# Fitting a helical minibinder to a fungal cellulase

The site on this Basidiomycota cellulase is mostly loop, with oily side chains lying close to charged ones. A 63-residue minibinder must cover the oily surface while leaving each charge access to water or a partner. All structures and binding effects here are inferred by computation rather than observed.

Target sequence: MRCSTAFFALCSVAVTLAAPSAHTDSSLQARAPWADTIWITSADDFCMIMPKSKMTIGDSEFEGGTRSYCTKPADSAQGHIPAGLWKSKYVSKKRGKSGGRQVQITGCINPSASSRLIPSDGGGQYDSNGGDGGKGNPRGSVCLGYNSYVELVEPDVGRACIRCCENPSDCPLSRDTSGCPSVIPGRYDGCN

Starting binder: MDEEEAVRIFRFIGQLKKEGLLNKEESESIAFGVQNDKSKEEIKKALKEKGLEEEFIEFLESR

Computed backbone of the complex, before any changes:
């Protein structure tokens, strides 16, 4: 009779009966919204997507491989942009070719200032509208106040650029082999 | 909503979480709304349901 208590050890199995916790719905918010959100309001107040650990931009393109890093994080789910990463940075709010609103930040980076970048990496792109089903890379990522964004990080040439666009046509998804200056024309003084 | 206002609200929600006035789940739900371009009125309604409408109004007026 009490041997069926050892059956309790099997009925630790009974604990498995409670398995249908709809708690898996919280997986819809497994990443805090801050972690996939950027903005550009000034050269002193912006965010960028970066790898969470040392890898190439291309290798970071899996779910959970990246997060938002800011000059002034809004939440602990965002990191700080590494001190000294941007050697120069220039913000422009000049309207896009479509006539739509846009804002961009362009400039030069020192990839050795970040433990998360690989200096020989040819770089890659993050965006709000690419990826599987057009849901972004990282998935669900957005630039606050705009309908789309594109970001390139190019460690091997010491360069990075981000543009947020009201009209998605001003933030093209296709990557040019020439990188930041071709995709996001702007100022890149002092890049290596 | 313009990007500067959206960023201010996004930070405000983060601050409410830090102060313990919203828990993790509540703060993330409301921040998700900001991320997905909900209006200030929609955000206010969500905060009102948590008893934080006055705090939000004061915040908006503090600009």
């Amino acid at each position: 009779m009490r041997c069926s208590t050892a059956f309790f050890a099997l009925c630790s199995v009974a604990v498995t009966l409670a398995a249908p916790s709809a708690h898996t719905d919280s997986s819809l918010q497994a990443r805090a919204p801050w972690a996939d959100t950027i903005w550009i309001t000034s050269a002193d107040d912006f965010c960028m997507i970066m790898p969470k650990s040392k890898m190439t931009i291309g290798d970071s393109e899996f779910e959970g491989g990246t997060r938002s890093y800011c000059t002034k994080p809004a939440d602990s789910a965002q990191g700080h942009i590494p001190a000294g990463l941007w050697k120069s940075k220039y913000v422009s709010k000049k309207r896009g070719k479509s006539g739509g609103r846009q804002v961009q930040i362009t400039g030069c980076i020192n990839p050795s200032a970040s433990s998360r970048l690989i200096p020989s990496d040819g770089g890659g792109q993050y965006d709000s509208n690419g990826g599987d089903g057009g849901k972004g890379n990282p998935r669900g990522s957005v630039c606050l106040g705009y309908n789309s964004y594109v970001e390139l990080v190019e460690p091997d040439v010491g360069r990075a650029c981000i543009r947020c666009c009201e009209n998605p046509s001003d933030c093209p998804l296709s990557r040019d082999t020439s990188g930041c200056p071709s995709v996001i024309p702007g100022r890149y003084d002092g890049c290596n | 909503m313009d990007e500067e206002e959206a960023v201010r609200i996004f930070r405000f929600i983060g601050q409410l979480k830090k102060e313990g006035l919203l828990n993790k789940e509540e703060s993330e739900s409301i921040a998700f709304g900001v991320q997905n371009d909900k209006s200030k009125e929609e955000i206010k309604k969500a905060l009102k349901e948590k008893g934080l409408e006055e705090e939000f109004i004061e915040f908006l007026e503090s600009r």

Mutations are always in the binder. Each step modifies the best design so far and is compared with it, and mutations are dropped unless described as carried forward.

## Step 1

Problem: How would you rate F10->V, E28->Q and Q35->N as a modification to binding?

Solution: Very harmful, the model predicts. Binder F10, in the first helix, lies against target P33, W34, T37, W39 and L144, whereas valine reaches only W34 and L144. In the second helix, the shorter N35 loses hydrogen bonds to target P33 and T37, and Q28 trades target A32 and P33 for W34. The binder shifts, plausibly because its smaller side chains fill the site poorly.

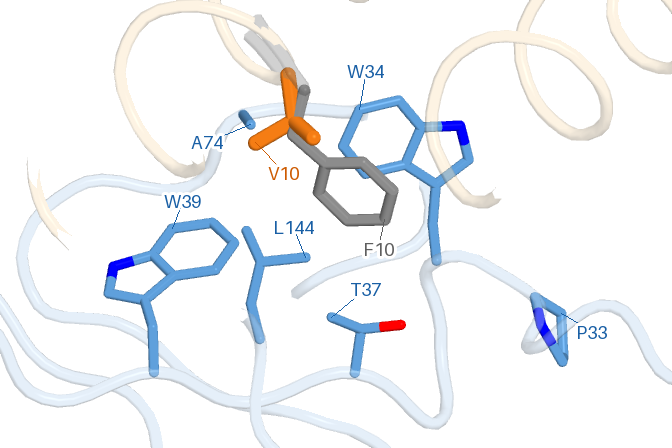
F10->V near target P33, W34, W39 and L144, with the old side chain gray, the new one orange and target residues blue. Dashes in these pictures mark polar contacts in a single prediction; the text follows the consensus of the predictions, so the two can differ.

## Step 2

Problem: If V34->I and K44->I were made, would you expect a stronger or weaker binder?

Solution: Weaker, by prediction. Binder position 34 only grazes target L144 with either side chain, and position 44, in the third helix, stays clear of the target. The contacts do not explain the decline.

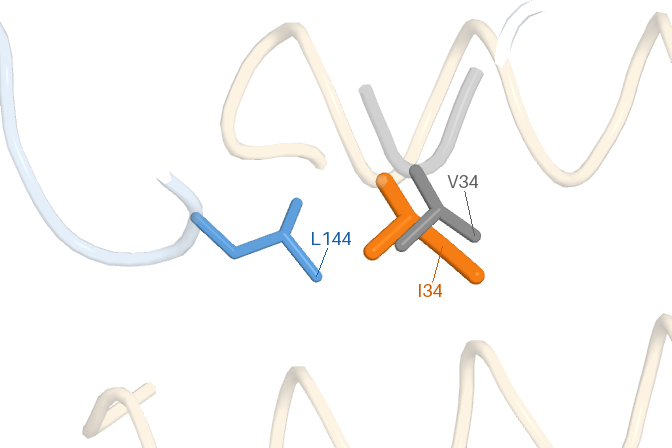
V34->I beside target L144.

## Step 3

Problem: Weaker or stronger: the binder with E4->M, V7->T and A31->D?

Solution: Predicted to be much weaker, with no reliable placement on the target. Binder V7 originally rests on target W39 and binder A31 on target P33 and W34, while binder E4 is peripheral. Putting a hydroxyl and a charge against those rings may be costly.

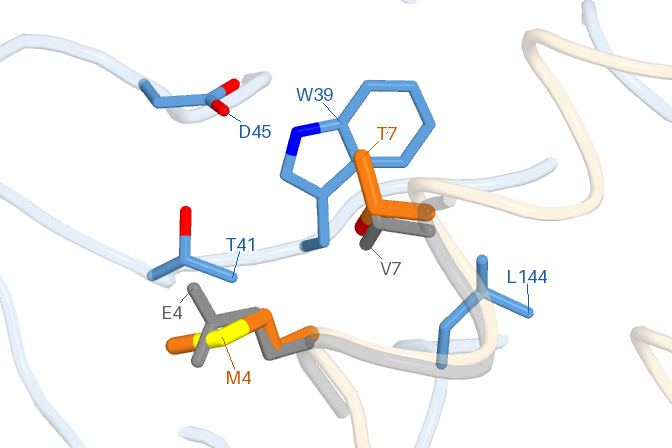
V7->T and E4->M, overlaid on the earlier pose, near target W39 and T41.

## Step 4

Problem: How would you rate the effect of F10->W, R11->F and K17->E on binding?

Solution: Very harmful in the model, which cannot settle on a bound arrangement. Binder R11 and K17 originally form salt bridges with target D45 and D75. Phenylalanine cannot replace the first, glutamate would repel the second aspartate, and tryptophan may crowd the space F10 fills.

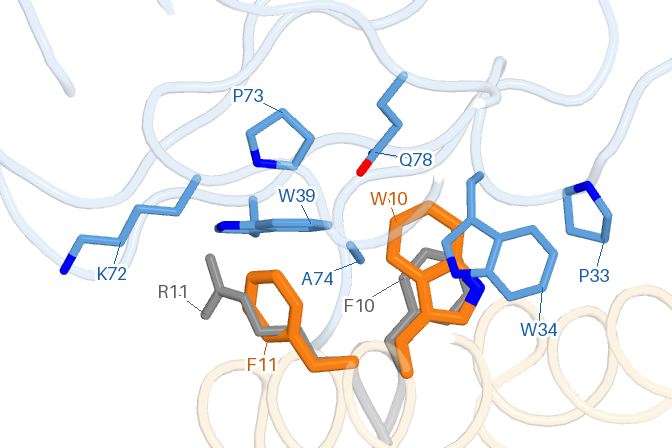
F10->W and R11->F, overlaid on the earlier pose, near target W34, W39, K72 and A74.

## Step 5

Problem: With A31->F, V34->L and Q35->I, would you call the binder stronger or weaker?

Solution: Much weaker, as computed. Binder F31 keeps target W34 but loses P33, and binder L34 has no lasting contact. Binder I35 touches target V142 and L144 but cannot make glutamine's hydrogen bonds. Binder F10 also loses its backbone hydrogen bond to target W34, suggesting that the added bulk disturbs the fit.

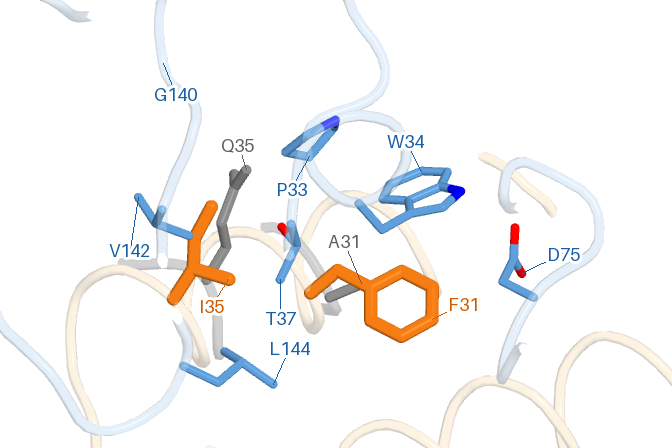
Q35->I and A31->F near target P33, W34, T37 and V142.

## Step 6

Problem: Weaker or stronger: the binder with E28->M and A31->V?

Solution: Much weaker, the prediction says. Both positions keep their target partners, A32 and P33 for 28, P33 and W34 for 31. The backbone hydrogen bond between binder F10 and target W34 disappears, perhaps because branched valine needs more room than alanine.

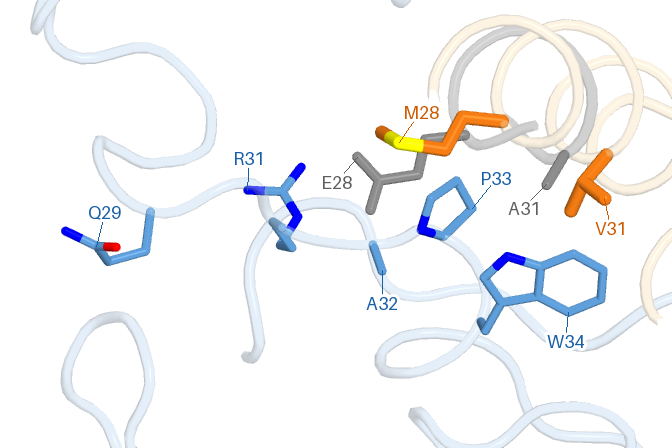
E28->M and A31->V near target A32, P33 and W34.

## Step 7

Problem: How would you rate M1->V and Q35->G as a change to binding?

Solution: Very harmful, by prediction. The binder's first residue is marginal either way. Glycine at 35 gives up the hydrogen bonds to target P33 and T37 and may loosen the helix. Binder A6 also loses its contact with target L144.

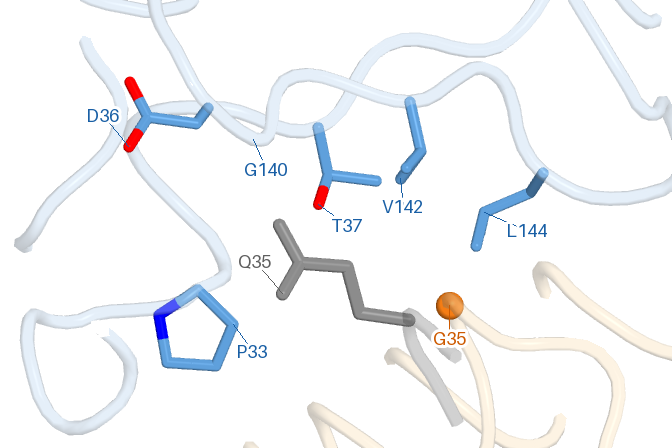
Q35->G near target P33, T37 and V142.

## Step 8

Problem: If A6->L, E28->M and V34->A were made, would the binder be stronger or weaker?

Solution: Much weaker in the model. Binder L6 meets target L144 just as alanine does, so its extra size brings no new partner. Binder M28 keeps target P33 but loses A32, and binder A34 falls short of the target. These modest changes do not clearly account for so large a drop.

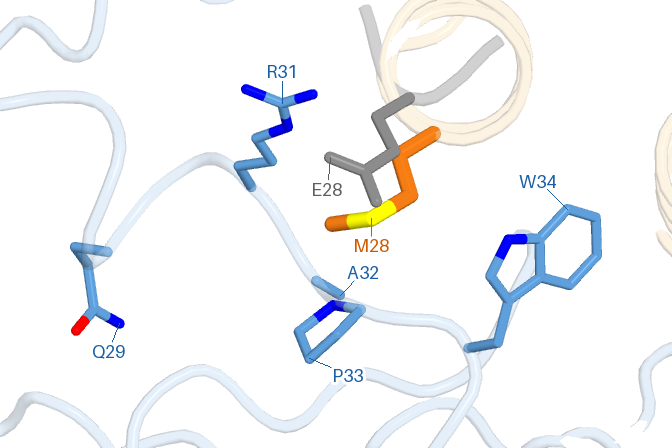
E28->M near target A32 and P33.

## Step 9

Problem: Weaker or stronger: the binder with A6->G and F10->Y?

Solution: Predicted to be much weaker. Binder G6 hardly reaches target L144. Binder Y10 keeps phenylalanine's neighbors and hydrogen-bonds to target T37 and the P33 backbone, but the backbone bond to W34 goes, as does binder Q35's bond to P33. The hydroxyl may compete for partners that are already satisfied.

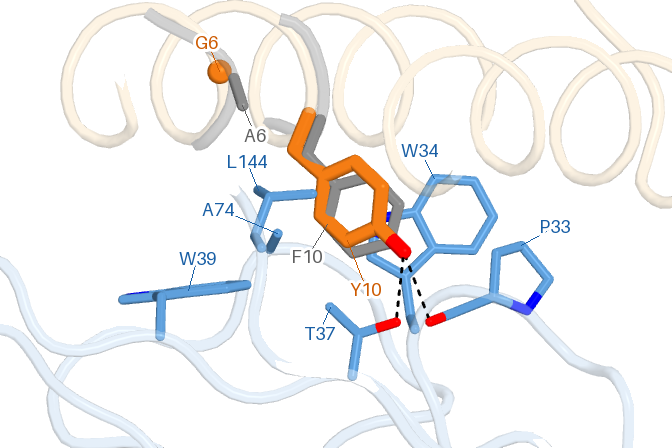
F10->Y and A6->G near target P33, T37 and L144.

## Step 10

Problem: How would you rate A6->K, S27->A and V34->I as a modification to binding?

Solution: Harmful, the model suggests. Binder position 6 still lies on target L144, while positions 27 and 34 still only brush target W34 and L144, respectively. Lysine's charge gains no partner, but the contacts leave the cause unclear.

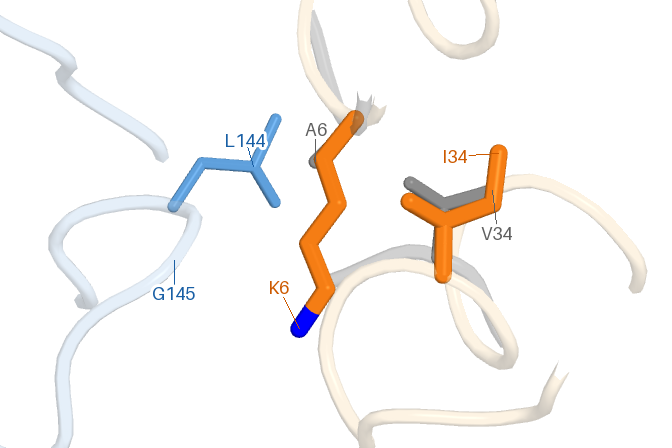
A6->K and V34->I near target L144 and G145.

## Step 11

Problem: Would V7->H and F10->Y give a stronger or weaker binder?

Solution: Much weaker, by prediction, and without a dependable pose. Both original side chains lie on target W39. Larger, more polar replacements may suit that oily surface poorly.

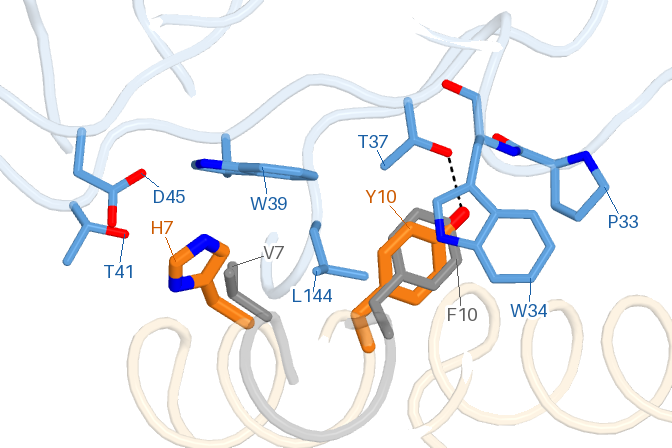
F10->Y and V7->H near target W34, T37 and W39.

## Step 12

Problem: Weaker or stronger: the binder with G14->A and E28->D?

Solution: Stronger, the model predicts, and both mutations are carried forward. Binder G14 scarcely meets the target, whereas alanine's methyl rests on target W34 and D75. Binder D28 keeps glutamate's contacts with target A32 and P33, though binder Q35 loses its hold on P33. Filling a small gap and steadying the helix with alanine is a plausible explanation, but neither mutation is tested alone.

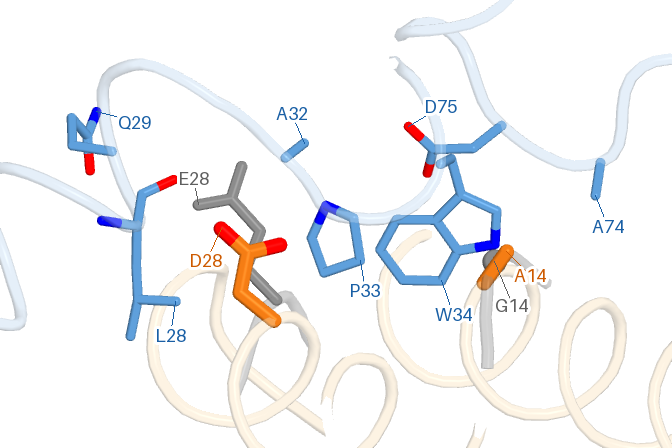
E28->D and G14->A near target A32, P33, W34 and D75.

## Step 13

Problem: How would you rate the effect of R11->Y, F32->R and V34->M on binding?

Solution: Very harmful, as computed. Binder Y11 still hydrogen-bonds to the target K72 backbone and adds packing, but a neutral hydrogen bond replaces the salt bridge with target D45. Binder R32 gains a bond to the target R31 backbone, and binder M34 stays marginal. The missing charge pair may outweigh the gains, as may binder F10's lost contact with target P33 and lost bond to W34.

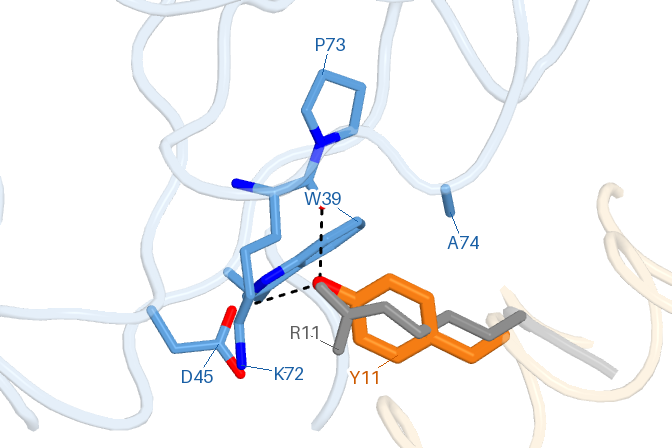
R11->Y near target W39, D45, K72 and A74.

## Step 14

Problem: If A14->L and E25->D were made, would you call the result stronger or weaker?

Solution: Much weaker, by prediction. Binder position 25 stays away from the target. Binder L14 adds target A74 to alanine's contacts, but the binder shifts, pulling its F10 off target P33 and its A6 off target L144. The gap seems to admit a methyl but not a leucine.

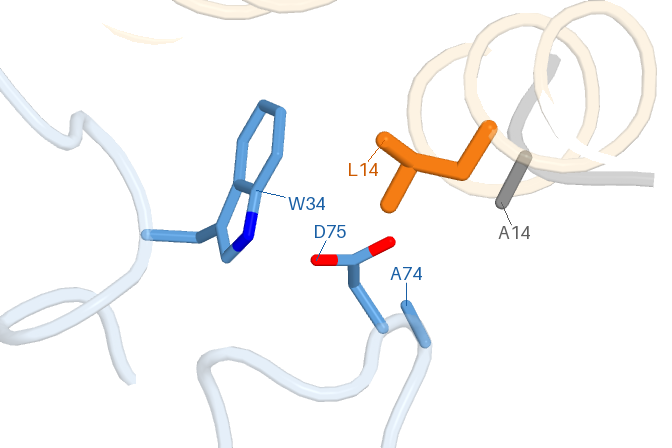
A14->L near target W34, A74 and D75.

## Step 15

Problem: Weaker or stronger: the binder with D28->Y, F32->R and D37->Q?

Solution: Predicted to be stronger, and all three are carried forward. Binder Y28 spreads its ring along target R31, A32, P33 and W34, extending aspartate's reach. Binder R32 keeps phenylalanine's contact with target P33 and hydrogen-bonds to the target R31 backbone. In a binder loop, the previously unengaged position 37 now lies on target G145 and Y146 and hydrogen-bonds to N147. Binder Q35 also regains target P33. The broader footprint probably helps, though no single mutation can take the credit.

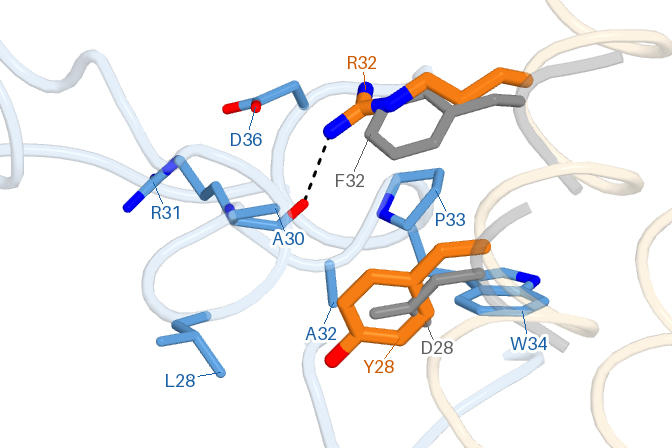
D28->Y and F32->R near target R31, A32, P33 and W34.

## Step 16

Problem: How would you rate A6->H, F10->Y and R32->V as a change to binding?

Solution: Harmful, in the model. Binder H6 reaches target G145 as well as L144. Binder Y10 again hydrogen-bonds to target P33 and T37, but no longer packs against P33. Binder V32 keeps target P33 and loses the bond to the R31 backbone. The new contacts apparently fail to repay the losses.

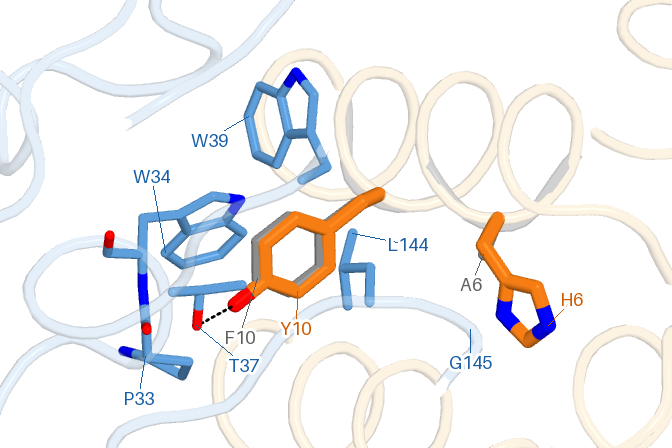
F10->Y and A6->H near target P33, T37, L144 and G145.

## Step 17

Problem: With E3->D and Q37->V, would you expect a stronger or weaker binder?

Solution: Much weaker, by prediction. Binder E3 forms salt bridges with target K93 and R101. Aspartate, one carbon shorter, loses both while keeping its hydrogen bond to target Y146. Binder V37 gives up glutamine's packing and its bond to target N147. Both positions seem to need length.

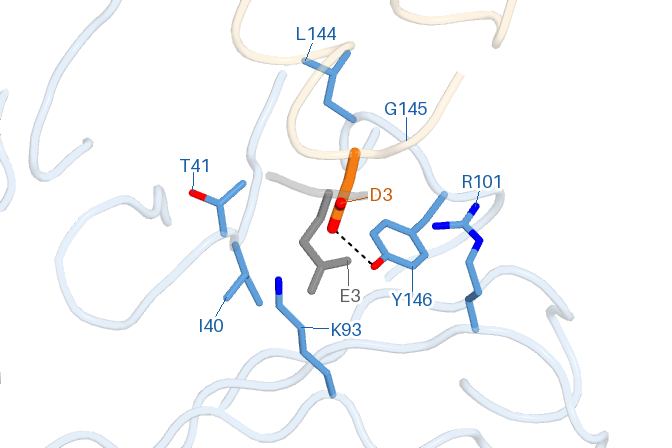
E3->D near target K93, R101 and Y146.

## What this target wants

The best design overall comes from step 15. It carries G14->A, E28->Y, F32->R and D37->Q relative to the start, and is predicted to bind more strongly, with a confidently modelled interface.

Final binder: MDEEEAVRIFRFIAQLKKEGLLNKEESYSIARGVQNQKSKEEIKKALKEKGLEEEFIEFLESR

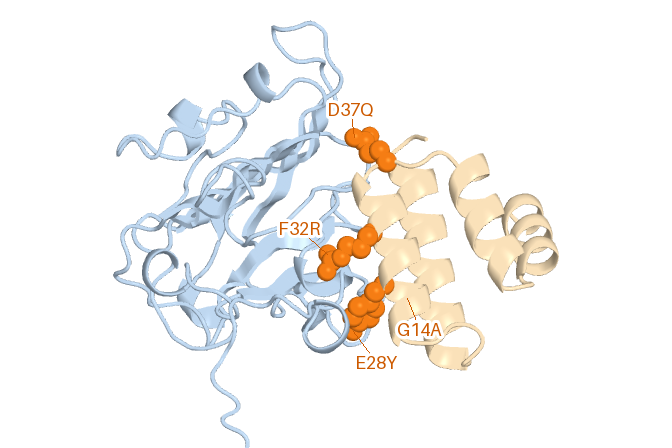
The final complex, with the target pale blue, the binder pale orange and the side chains that differ from the start as orange spheres.

Because every step combines mutations, preferences at single positions are inferences. The predictions favor a nonpolar center on target P33, W34, W39 and L144, built from binder F10 with V7 and I13, and small alanines at binder positions 6, 14 and 31. They also favor a broad ring at binder position 28, lying along target R31 to W34.

Around that center, the predictions favor long polar side chains. Binder E3 pairs with target K93 and R101, binder R11 with target D45, and binder K17 with target D75. Binder R32, Q35 and Q37 supply hydrogen bonds to target R31, to P33 and T37, and to N147, respectively.

They disfavor replacing binder F10, even with another aromatic, adding bulk at binder positions 6, 14 or 31, putting polar groups at 7 or 31, and shortening or neutralizing the side chains that reach the target's polar rim.